# Substitutions in a nanobody against valyl-tRNA synthetase

Target, valyl-tRNA synthetase from Alphaproteobacteria: MSDIMPMIPSDRQVIDGYGPGQFCISSQWRVGAVIVLPDRTLPWEATDVASLSVDDFGPVLSAEPKVEILLLGTGPTMRMIPKALRQSLRERGVVTELMDSRAVCRTYNVLLAEGRRVAAAMLPV

Starting nanobody, numbered sequentially along the chain: QLQLVESGGGLVQAGGSMRLSCAASRNIRGDIMGWHRQAPGKQRELVAKILLVFSRYADSVKGRFTISRDNTKNTVYLQMNSLKVEDTAVYYCAAQVLDNMKKYWGQGTQVTVSS

Computed backbone of the complex, before any changes:
């Protein structure tokens, strides 16, 4: 059996690229932090990793169908969040993986192509 | 520049279990890691792959094989239970590095299942 990547449906948000302070999502440049859901992209009001709480992830937690994994892009370098916040998200059914925002851009498309219910929440680079 | 070294293969009786290991020469967190196998005269086939917490298996091994990784040891495992003679093959560890999408292979380890 060969490796076959499933085709991403045309109605899904795809991360096309990034630049200083902005991301290209389905051919549209978005300035600042973003939340990328499979069906839409929202501006994200978060400004710093240290001030994040569960409330900052409302759109991820309320998405339908439910998001199973959140890729949290912490900006230009990987930074950690409190264990309590990770646990709170996990208790609500969302596994959280932390990485710098460039790595999120690469990883998001791969997981989406594998048919996973993935979201990205990214601070700009 | 990524090197992968498999170990743990050998001879096992049908119905038995075996665990393969794949040691990577550097951090593999965030990469696609997997196991492929090639029986004599056949094409290499995917057995299992893992990215982050997500695993995928060939239909022929579902429920019997489990892929896992230990990022602190840069190691990927394949736990093979309820082995069948048709599982006999050379097993290869593979990595696909997401930064450049290049694929890397180990040298392979022989698994022989006798009836």
């Amino acid at each position: 059996m060969s490796d076959i990547m499933p085709m991403i449906p045309s109605d899904r948000q795809v991360i096309d690229g990034y630049g200083p302070g902005q991301f290209c999502i389905s051919s549209q440049w978005r300035v600042g932090a973003v939340i990328v859901l499979p069906d839409r992209t929202l501006p994200w009001e978060a400004t710093d990793v240290a001030s994040l709480s569960v409330d900052d992830f409302g759109p991820v937690l309320s998405a339908e169908p439910k998001v199973e994994i959140l890729l949290l892009g912490t900006g230009p370098t990987m930074r950690m969040i409190p264990k309590a916040l990770r646990q709170s998200l996990r208790e609500r059914g969302v596994v959280t993986e932390l990485m710098d925002s460039r790595a999120v851009c690469r990883t998001y498309n791969v997981l989406l192509a594998e048919g996973r219910r993935v979201a990205a929440a990214m601070l700009p680079v | 520049q990524l090197q992968l070294v498999e170990s743990g293969g050998g001879l096992v009786q049908a119905g038995g279990s075996m665990r393969l290991s794949c040691a990577a020469s550097r951090n593999i967190r965030g990469d696609i890691m997997g196991w492929h196998r090639q029986a004599p005269g056949k094409q290499r086939e995917l057995v299992a792959k893992i990215l982050l917490v997500f695993s995928r298996y060939a239909d022929s091994v579902k429920g019997r094989f489990t892929i896992s990784r230990d990022n602190t040891k840069n190691t990927v495992y394949l736990q093979m239970n309820s082995l069948k003679v048709e599982d006999t093959a050379v097993y290869y560890c593979a990595a696909q590095v997401l930064d450049n999408m290049k694929k890397y292979w180990g040298q392979g380890t022989q698994v022989t299942v006798s009836s």

Every structure and binding effect described here was computed, not measured.

## 1. Phe54Asp + Ser55Tyr + Ala58Tyr + Lys103Arg

In the binder's CDR2, Phe54 lay against target Glu68, Ile69, Leu111 and Arg116, Ser55 grazed that arginine, and Ala58 made no lasting contact. CDR3's Lys103 paired with target Asp3. The predicted hold became far looser. The variant could not be placed reliably, perhaps because aspartate put charge against hydrophobic side chains. The starting design remained the incumbent.

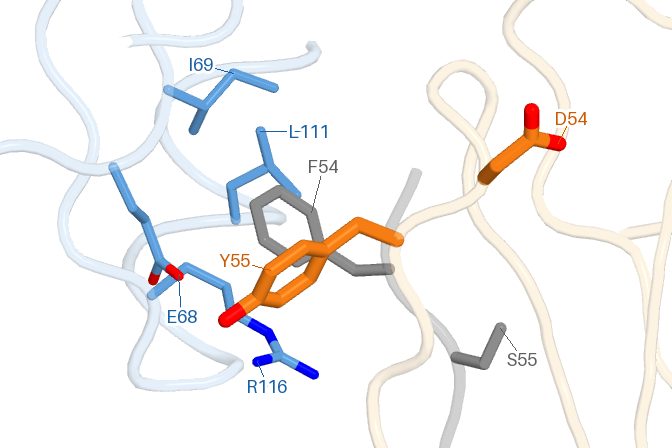
Phe54Asp + Ser55Tyr overlaid on the earlier pose, with old side chains gray, new ones orange, and target Glu68, Ile69, Leu111 and Arg116 blue. Throughout, dashed lines are the polar contacts of just the one model drawn; the description keeps to bonds found in a majority of the models.

## 2. Phe54Gln + Leu98His

Binder Phe54 covered target Ile69 and Leu111, while CDR3's Leu98 met target Val110. The pair greatly weakened the predicted interaction and was dropped. No dependable pose emerged, plausibly because both nonpolar contacts received polar replacements.

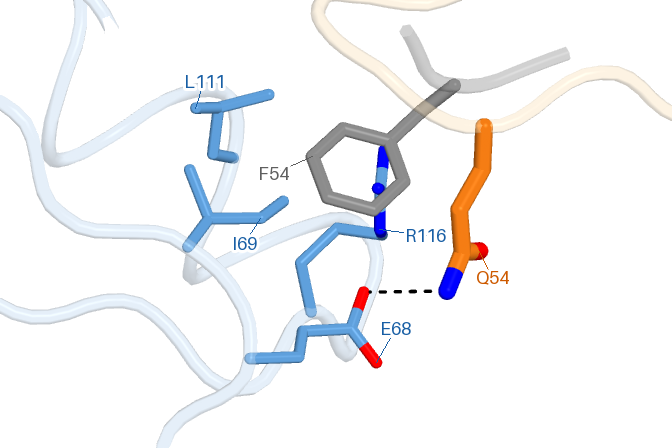
Phe54Gln beside target Glu68, Ile69, Leu111 and Arg116.

## 3. Ile32Ala + Leu52Ala + Ser55Arg + Leu98Asp

Binder Leu52 rested on target Glu97 and binder Leu98 on target Val110, while Ile32 and Ser55 only brushed the target. The substitutions left a much weaker predicted binder, which was discarded. Its placement was uncertain, and lost hydrophobic bulk may have contributed.

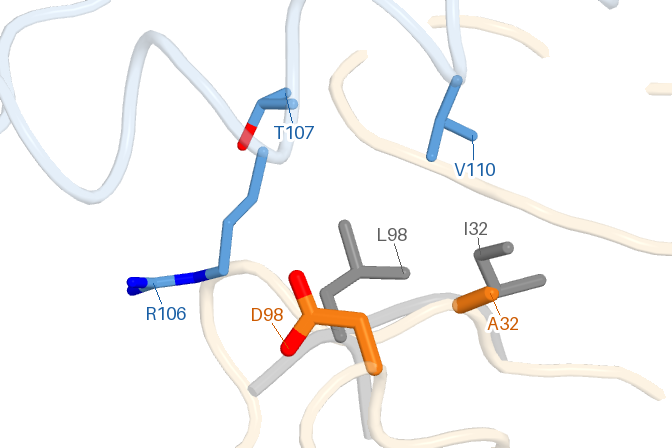
Leu98Asp + Ile32Ala overlaid on the earlier pose, near target Arg106, Thr107 and Val110.

## 4. Arg56Thr + Asp99Glu

CDR2's Arg56 formed a salt bridge with target Glu114 and hydrogen-bonded to its backbone, but sat near the similarly charged target Arg116. CDR3's Asp99 paired with target Arg106. The substitutions boosted predicted affinity, and this variant became the incumbent.

Thr56 just reached target Arg116, and Glu99 lay against target Arg106 without the salt bridge. Relief of repulsion between the arginines may have outweighed the lost bonds, although neither substitution was tested alone.

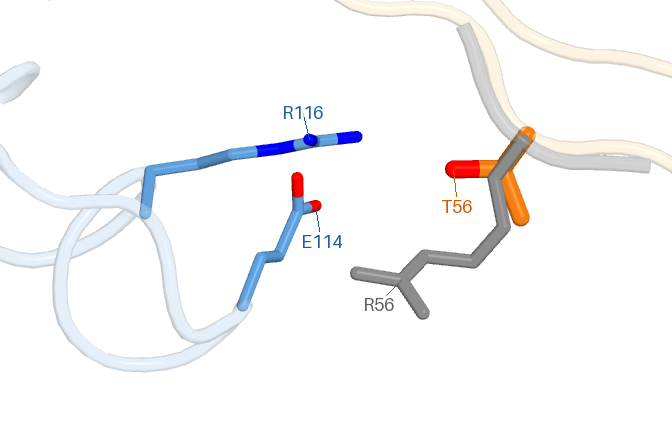
Arg56Thr beside target Glu114 and Arg116.

## 5. Ile32Leu + Leu51Ile + Val53Leu + Leu98Glu

CDR2's Leu51 sat against target Val110 and Leu111. Binder Ile32, Val53 and Leu98 made glancing contacts, the last now with target Arg106 and Thr107. The modelled hold was far looser, so the incumbent stayed. No reliable pose showed whether altered branching or the new charge was responsible.

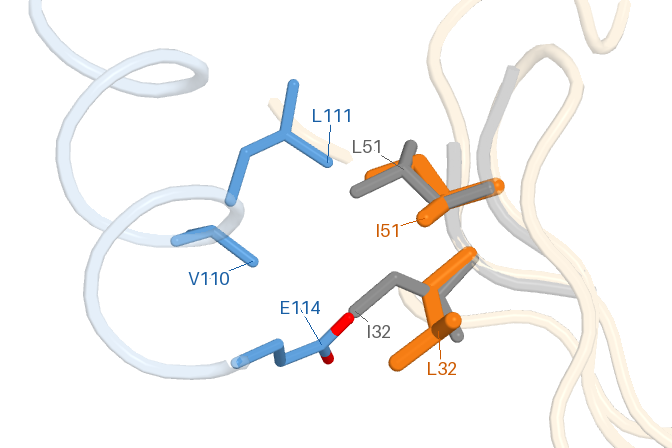
Leu51Ile + Ile32Leu overlaid on the earlier pose, near target Val110, Leu111 and Glu114.

## 6. Phe54Leu + Lys103Leu

Binder Phe54 still covered target Ile69 and Leu111, whereas Lys103 no longer touched the target consistently. The pair weakened the predicted interaction and was not kept. The pose was unresolved, but leucine may have filled the site less well than a flat ring.

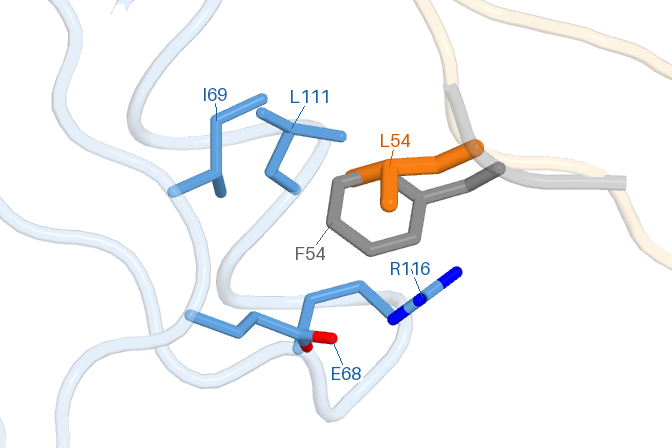
Phe54Leu beside target Glu68, Ile69, Leu111 and Arg116.

## 7. Phe54Leu + Met101Trp

Binder Phe54 occupied the same patch, and CDR3's Met101 had no stable target contact. The result was a weaker predicted binder, leaving the incumbent in place.

Leu54 retained target Ile69, Leu111 and Arg116 but lost Glu68. Binder Trp101 reached target Met5 and Val110, and binder Leu52 gained target Met99. These additions apparently did not make up for the missing phenyl ring.

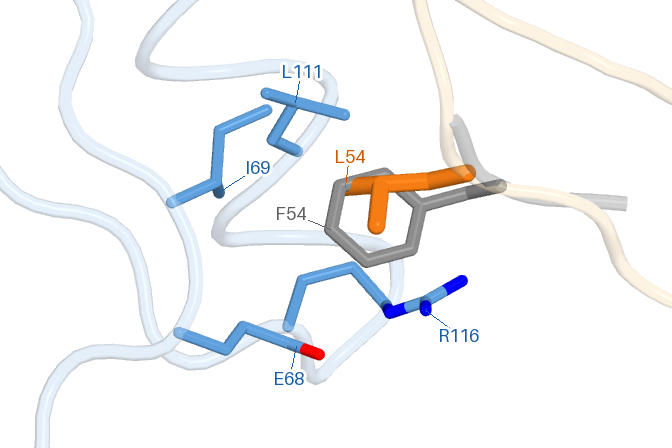
Phe54Leu with target Glu68, Ile69, Leu111 and Arg116.

## 8. Arg29Ile + Leu52Asp + Val53His + Leu98Asp

CDR1's Arg29, though near target Arg86, formed a salt bridge with target Glu97 and a hydrogen bond to the backbone of target Leu98. Binder Leu52 met target Ile69 and Glu97, while binder Val53 and Leu98 made light contacts. The substitutions severely compromised predicted affinity and were dropped. No trustworthy pose resulted. Removing target Glu97's positive partner while adding an acid nearby was probably unfavorable.

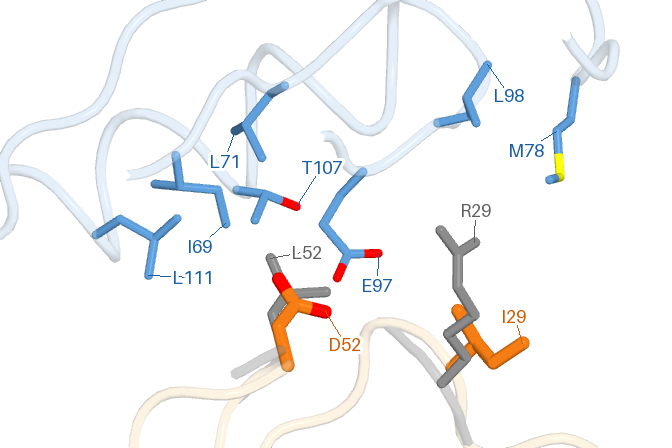
Leu52Asp + Arg29Ile overlaid on the earlier pose, near target residues including Ile69, Glu97 and Leu98.

## 9. Phe54Leu + Gln96Leu

Binder Phe54 lay over target Ile69 and Leu111, and CDR3's Gln96 had no persistent target contact. The computed hold was far looser, and the incumbent stood. The variant had no clear placement. Losing the ring likely mattered again, but the contacts did not explain the larger drop.

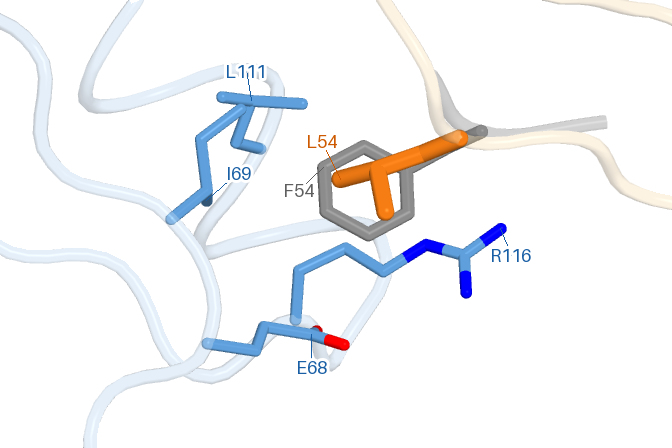
Phe54Leu near target Glu68, Ile69, Leu111 and Arg116.

## 10. Lys49Asp + Ser55Val

In CDR2, Lys49 formed a salt bridge with target Glu114, and Ser55 skimmed target Arg116. The pair sharply weakened the predicted interaction and was discarded. The pose was uncertain, though charge reversal could have turned attraction to target Glu114 into repulsion.

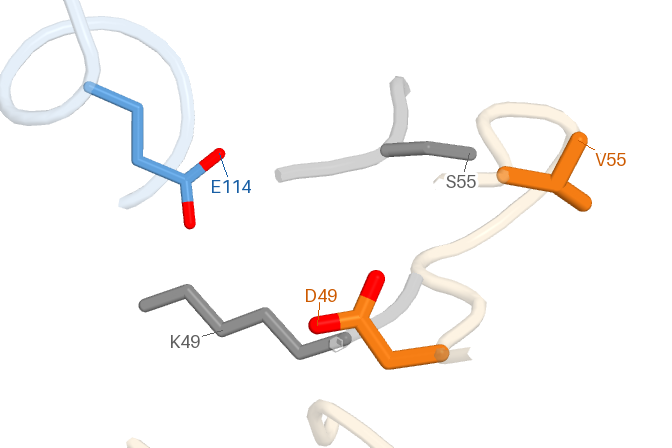
Lys49Asp + Ser55Val with target Glu114.

## 11. Leu98Pro + Glu99Gln

Binder Leu98 brushed target Arg106 and Thr107, and binder Glu99 leaned on the same arginine. The substitutions produced a much weaker predicted binder and were not retained. No pose was dependable. Proline may have distorted CDR3, while glutamine removed a charge complementary to target Arg106.

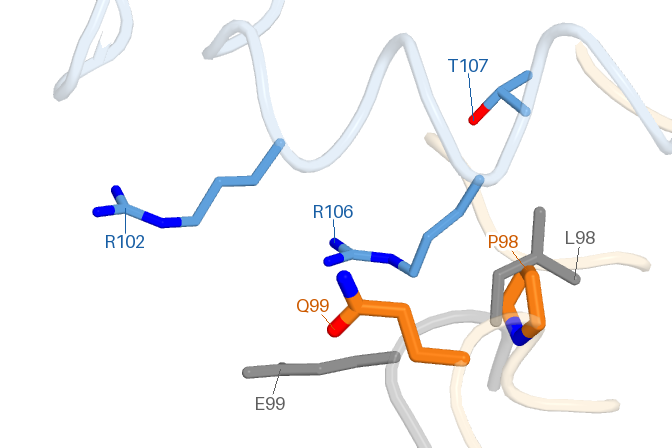
Leu98Pro + Glu99Gln overlaid on the earlier pose, near target Arg102, Arg106 and Thr107.

## 12. Arg29Ile + Val53Leu + Phe54Gly + Glu99Gln

Binder Arg29, Phe54 and Glu99 engaged target Glu97, the Ile69 patch and Arg106, respectively, and binder Val53 grazed target Ile69, Val95 and Glu97. Predicted affinity suffered heavily, so the incumbent stayed. The variant could not be positioned reliably, plausibly because a salt bridge and an aromatic contact vanished together.

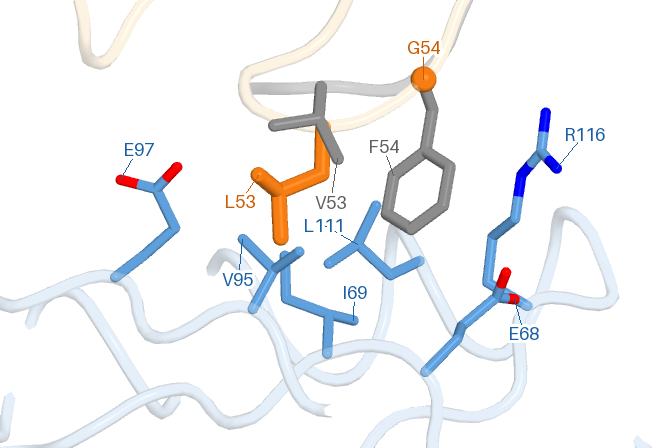
Phe54Gly + Val53Leu overlaid on the earlier pose, near target residues including Ile69, Val95 and Leu111.

## 13. Leu52Ile + Phe54Tyr + Ser55Asp + Leu98His

Binder Leu52 and Phe54 both pressed against target Ile69, while binder Ser55 and Leu98 made marginal contacts. The predicted hold loosened greatly, and the variant was dropped. Its pose was unresolved. Tyrosine's hydroxyl may have suited the patch poorly, but its effect was not isolated.

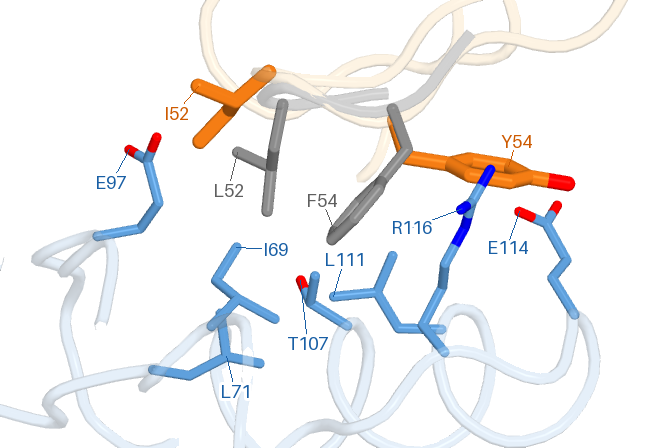
Phe54Tyr + Leu52Ile overlaid on the earlier pose, near target residues including Ile69, Glu97 and Leu111.

## 14. Gly30Leu + Met33Val + Gln96Leu + Met101Trp

Gly30 and Met33 in CDR1, and Gln96 and Met101 in CDR3, all lacked lasting target contacts. The substitutions greatly strengthened the predicted interaction, and all four entered the incumbent.

Leu30 settled against target Met99, and binder Trp101 against target Met5 and Val110. Val33 and Leu96 still made no consistent contact with the target. Broader hydrophobic coverage, this time with binder Phe54 intact, was the likely reason, though no single substitution could be credited.

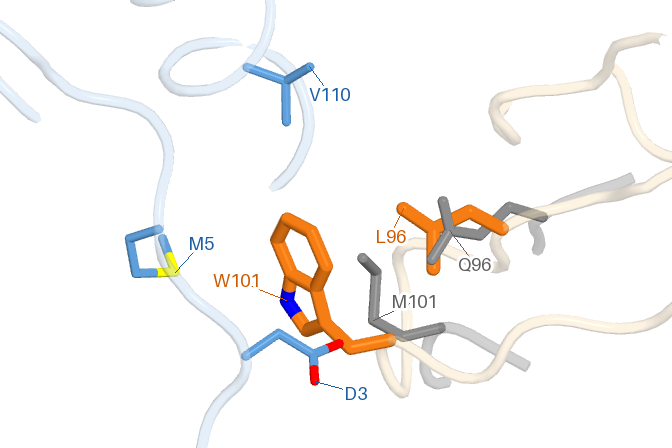
Met101Trp + Gln96Leu with target Asp3, Met5 and Val110.

## 15. Val33Ile + Val53Gly + Glu99Ala + Trp101Asp

Binder Glu99 met target Arg106, and binder Trp101 covered target Met5 and Val110. Val53 touched the target lightly, and Val33 had no regular contact. The substitutions left a weaker predicted binder and were not kept.

In the binder, Ala99 still met target Arg106, and Ser55 gained a backbone hydrogen bond with target Arg116, but Ile33, Gly53 and Asp101 had no stable contacts. Losing the tryptophan's broad surface probably contributed.

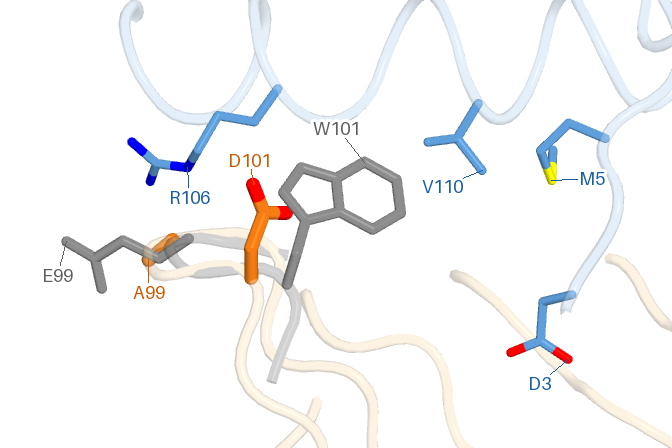
Glu99Ala + Trp101Asp with target Asp3, Met5, Arg106 and Val110.

## 16. Lys49Arg + Leu51Met + Leu52Met + Phe54Trp

In CDR2, Lys49 paired with target Glu114, Leu51 and Phe54 shared target Leu111, and Leu52 met target Glu97 and Met99. The substitutions severely compromised computed affinity and were discarded. No reliable pose emerged. Charge and hydrophobic character were preserved, suggesting that side-chain shape mattered here.

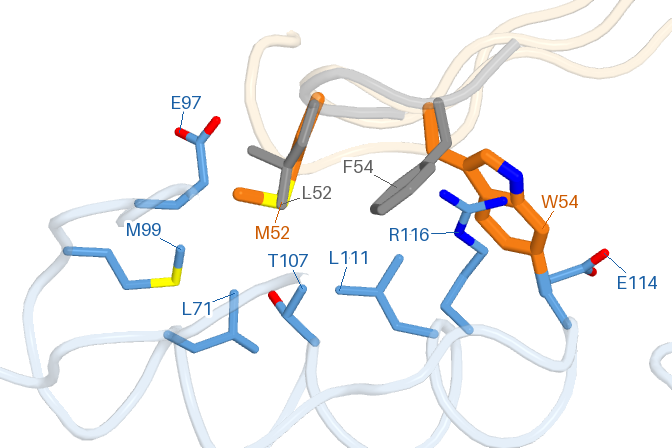
Phe54Trp + Leu52Met near target residues including Glu97, Met99, Leu111 and Arg116.

## 17. Arg29Lys + Leu30Ile + Leu52Trp + Val53Ile

Binder Arg29 bonded to target Glu97 and Leu98, binder Leu30 and Leu52 shared target Met99, and binder Val53 made only light contact. The predicted hold was far looser, and the incumbent stood. Placement was uncertain. Tryptophan may have crowded the site, or lysine may have failed to reproduce arginine's hydrogen bonding.

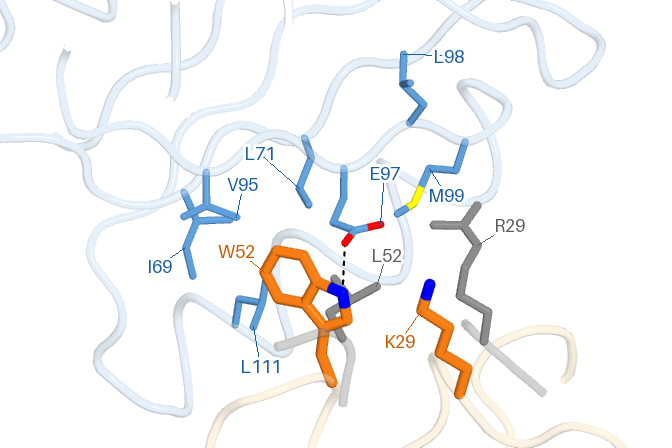
Leu52Trp + Arg29Lys near target residues including Glu97, Leu98 and Met99.

## The best design and what the predictions favored

Variant 14 was best overall, with far stronger predicted binding than the start and a moderately confident interface. It carried Gly30Leu + Met33Val + Arg56Thr + Gln96Leu + Asp99Glu + Met101Trp.

Final sequence: QLQLVESGGGLVQAGGSMRLSCAASRNIRLDIVGWHRQAPGKQRELVAKILLVFSTYADSVKGRFTISRDNTKNTVYLQMNSLKVEDTAVYYCAALVLENWKKYWGQGTQVTVSS

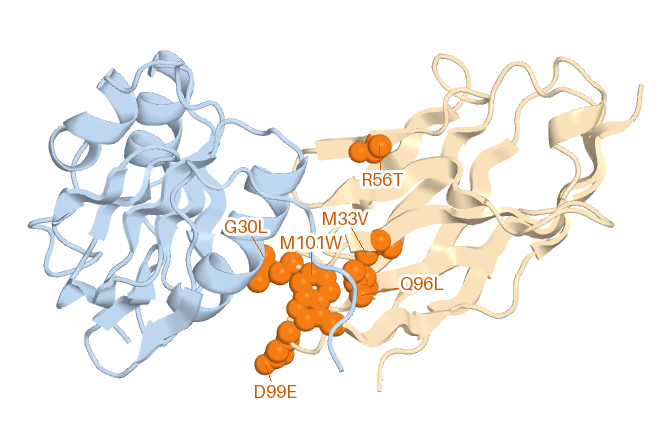
The final complex, with the target pale blue, the binder pale orange and side chains that differ from the start as orange spheres.

The predictions favored a closely fitted hydrophobic CDR2: Leu51 against target Val110 and Leu111, Leu52 against target Glu97 and Met99, and Phe54 over target Ile69 and Leu111. Positive side chains at binder positions 29 and 49 complemented target Glu97 and Glu114. The gains came in groups, one with a small neutral residue at binder position 56 and glutamate at 99, the other including leucine at 30 and tryptophan at 101, each reaching a target methionine.

The predictions argued against replacing binder Phe54, even with another aromatic, against polar residues or proline at binder position 98, and against acids at 49, 52 or 101. Each of these was tried only alongside other substitutions, so the individual preferences remain inferences.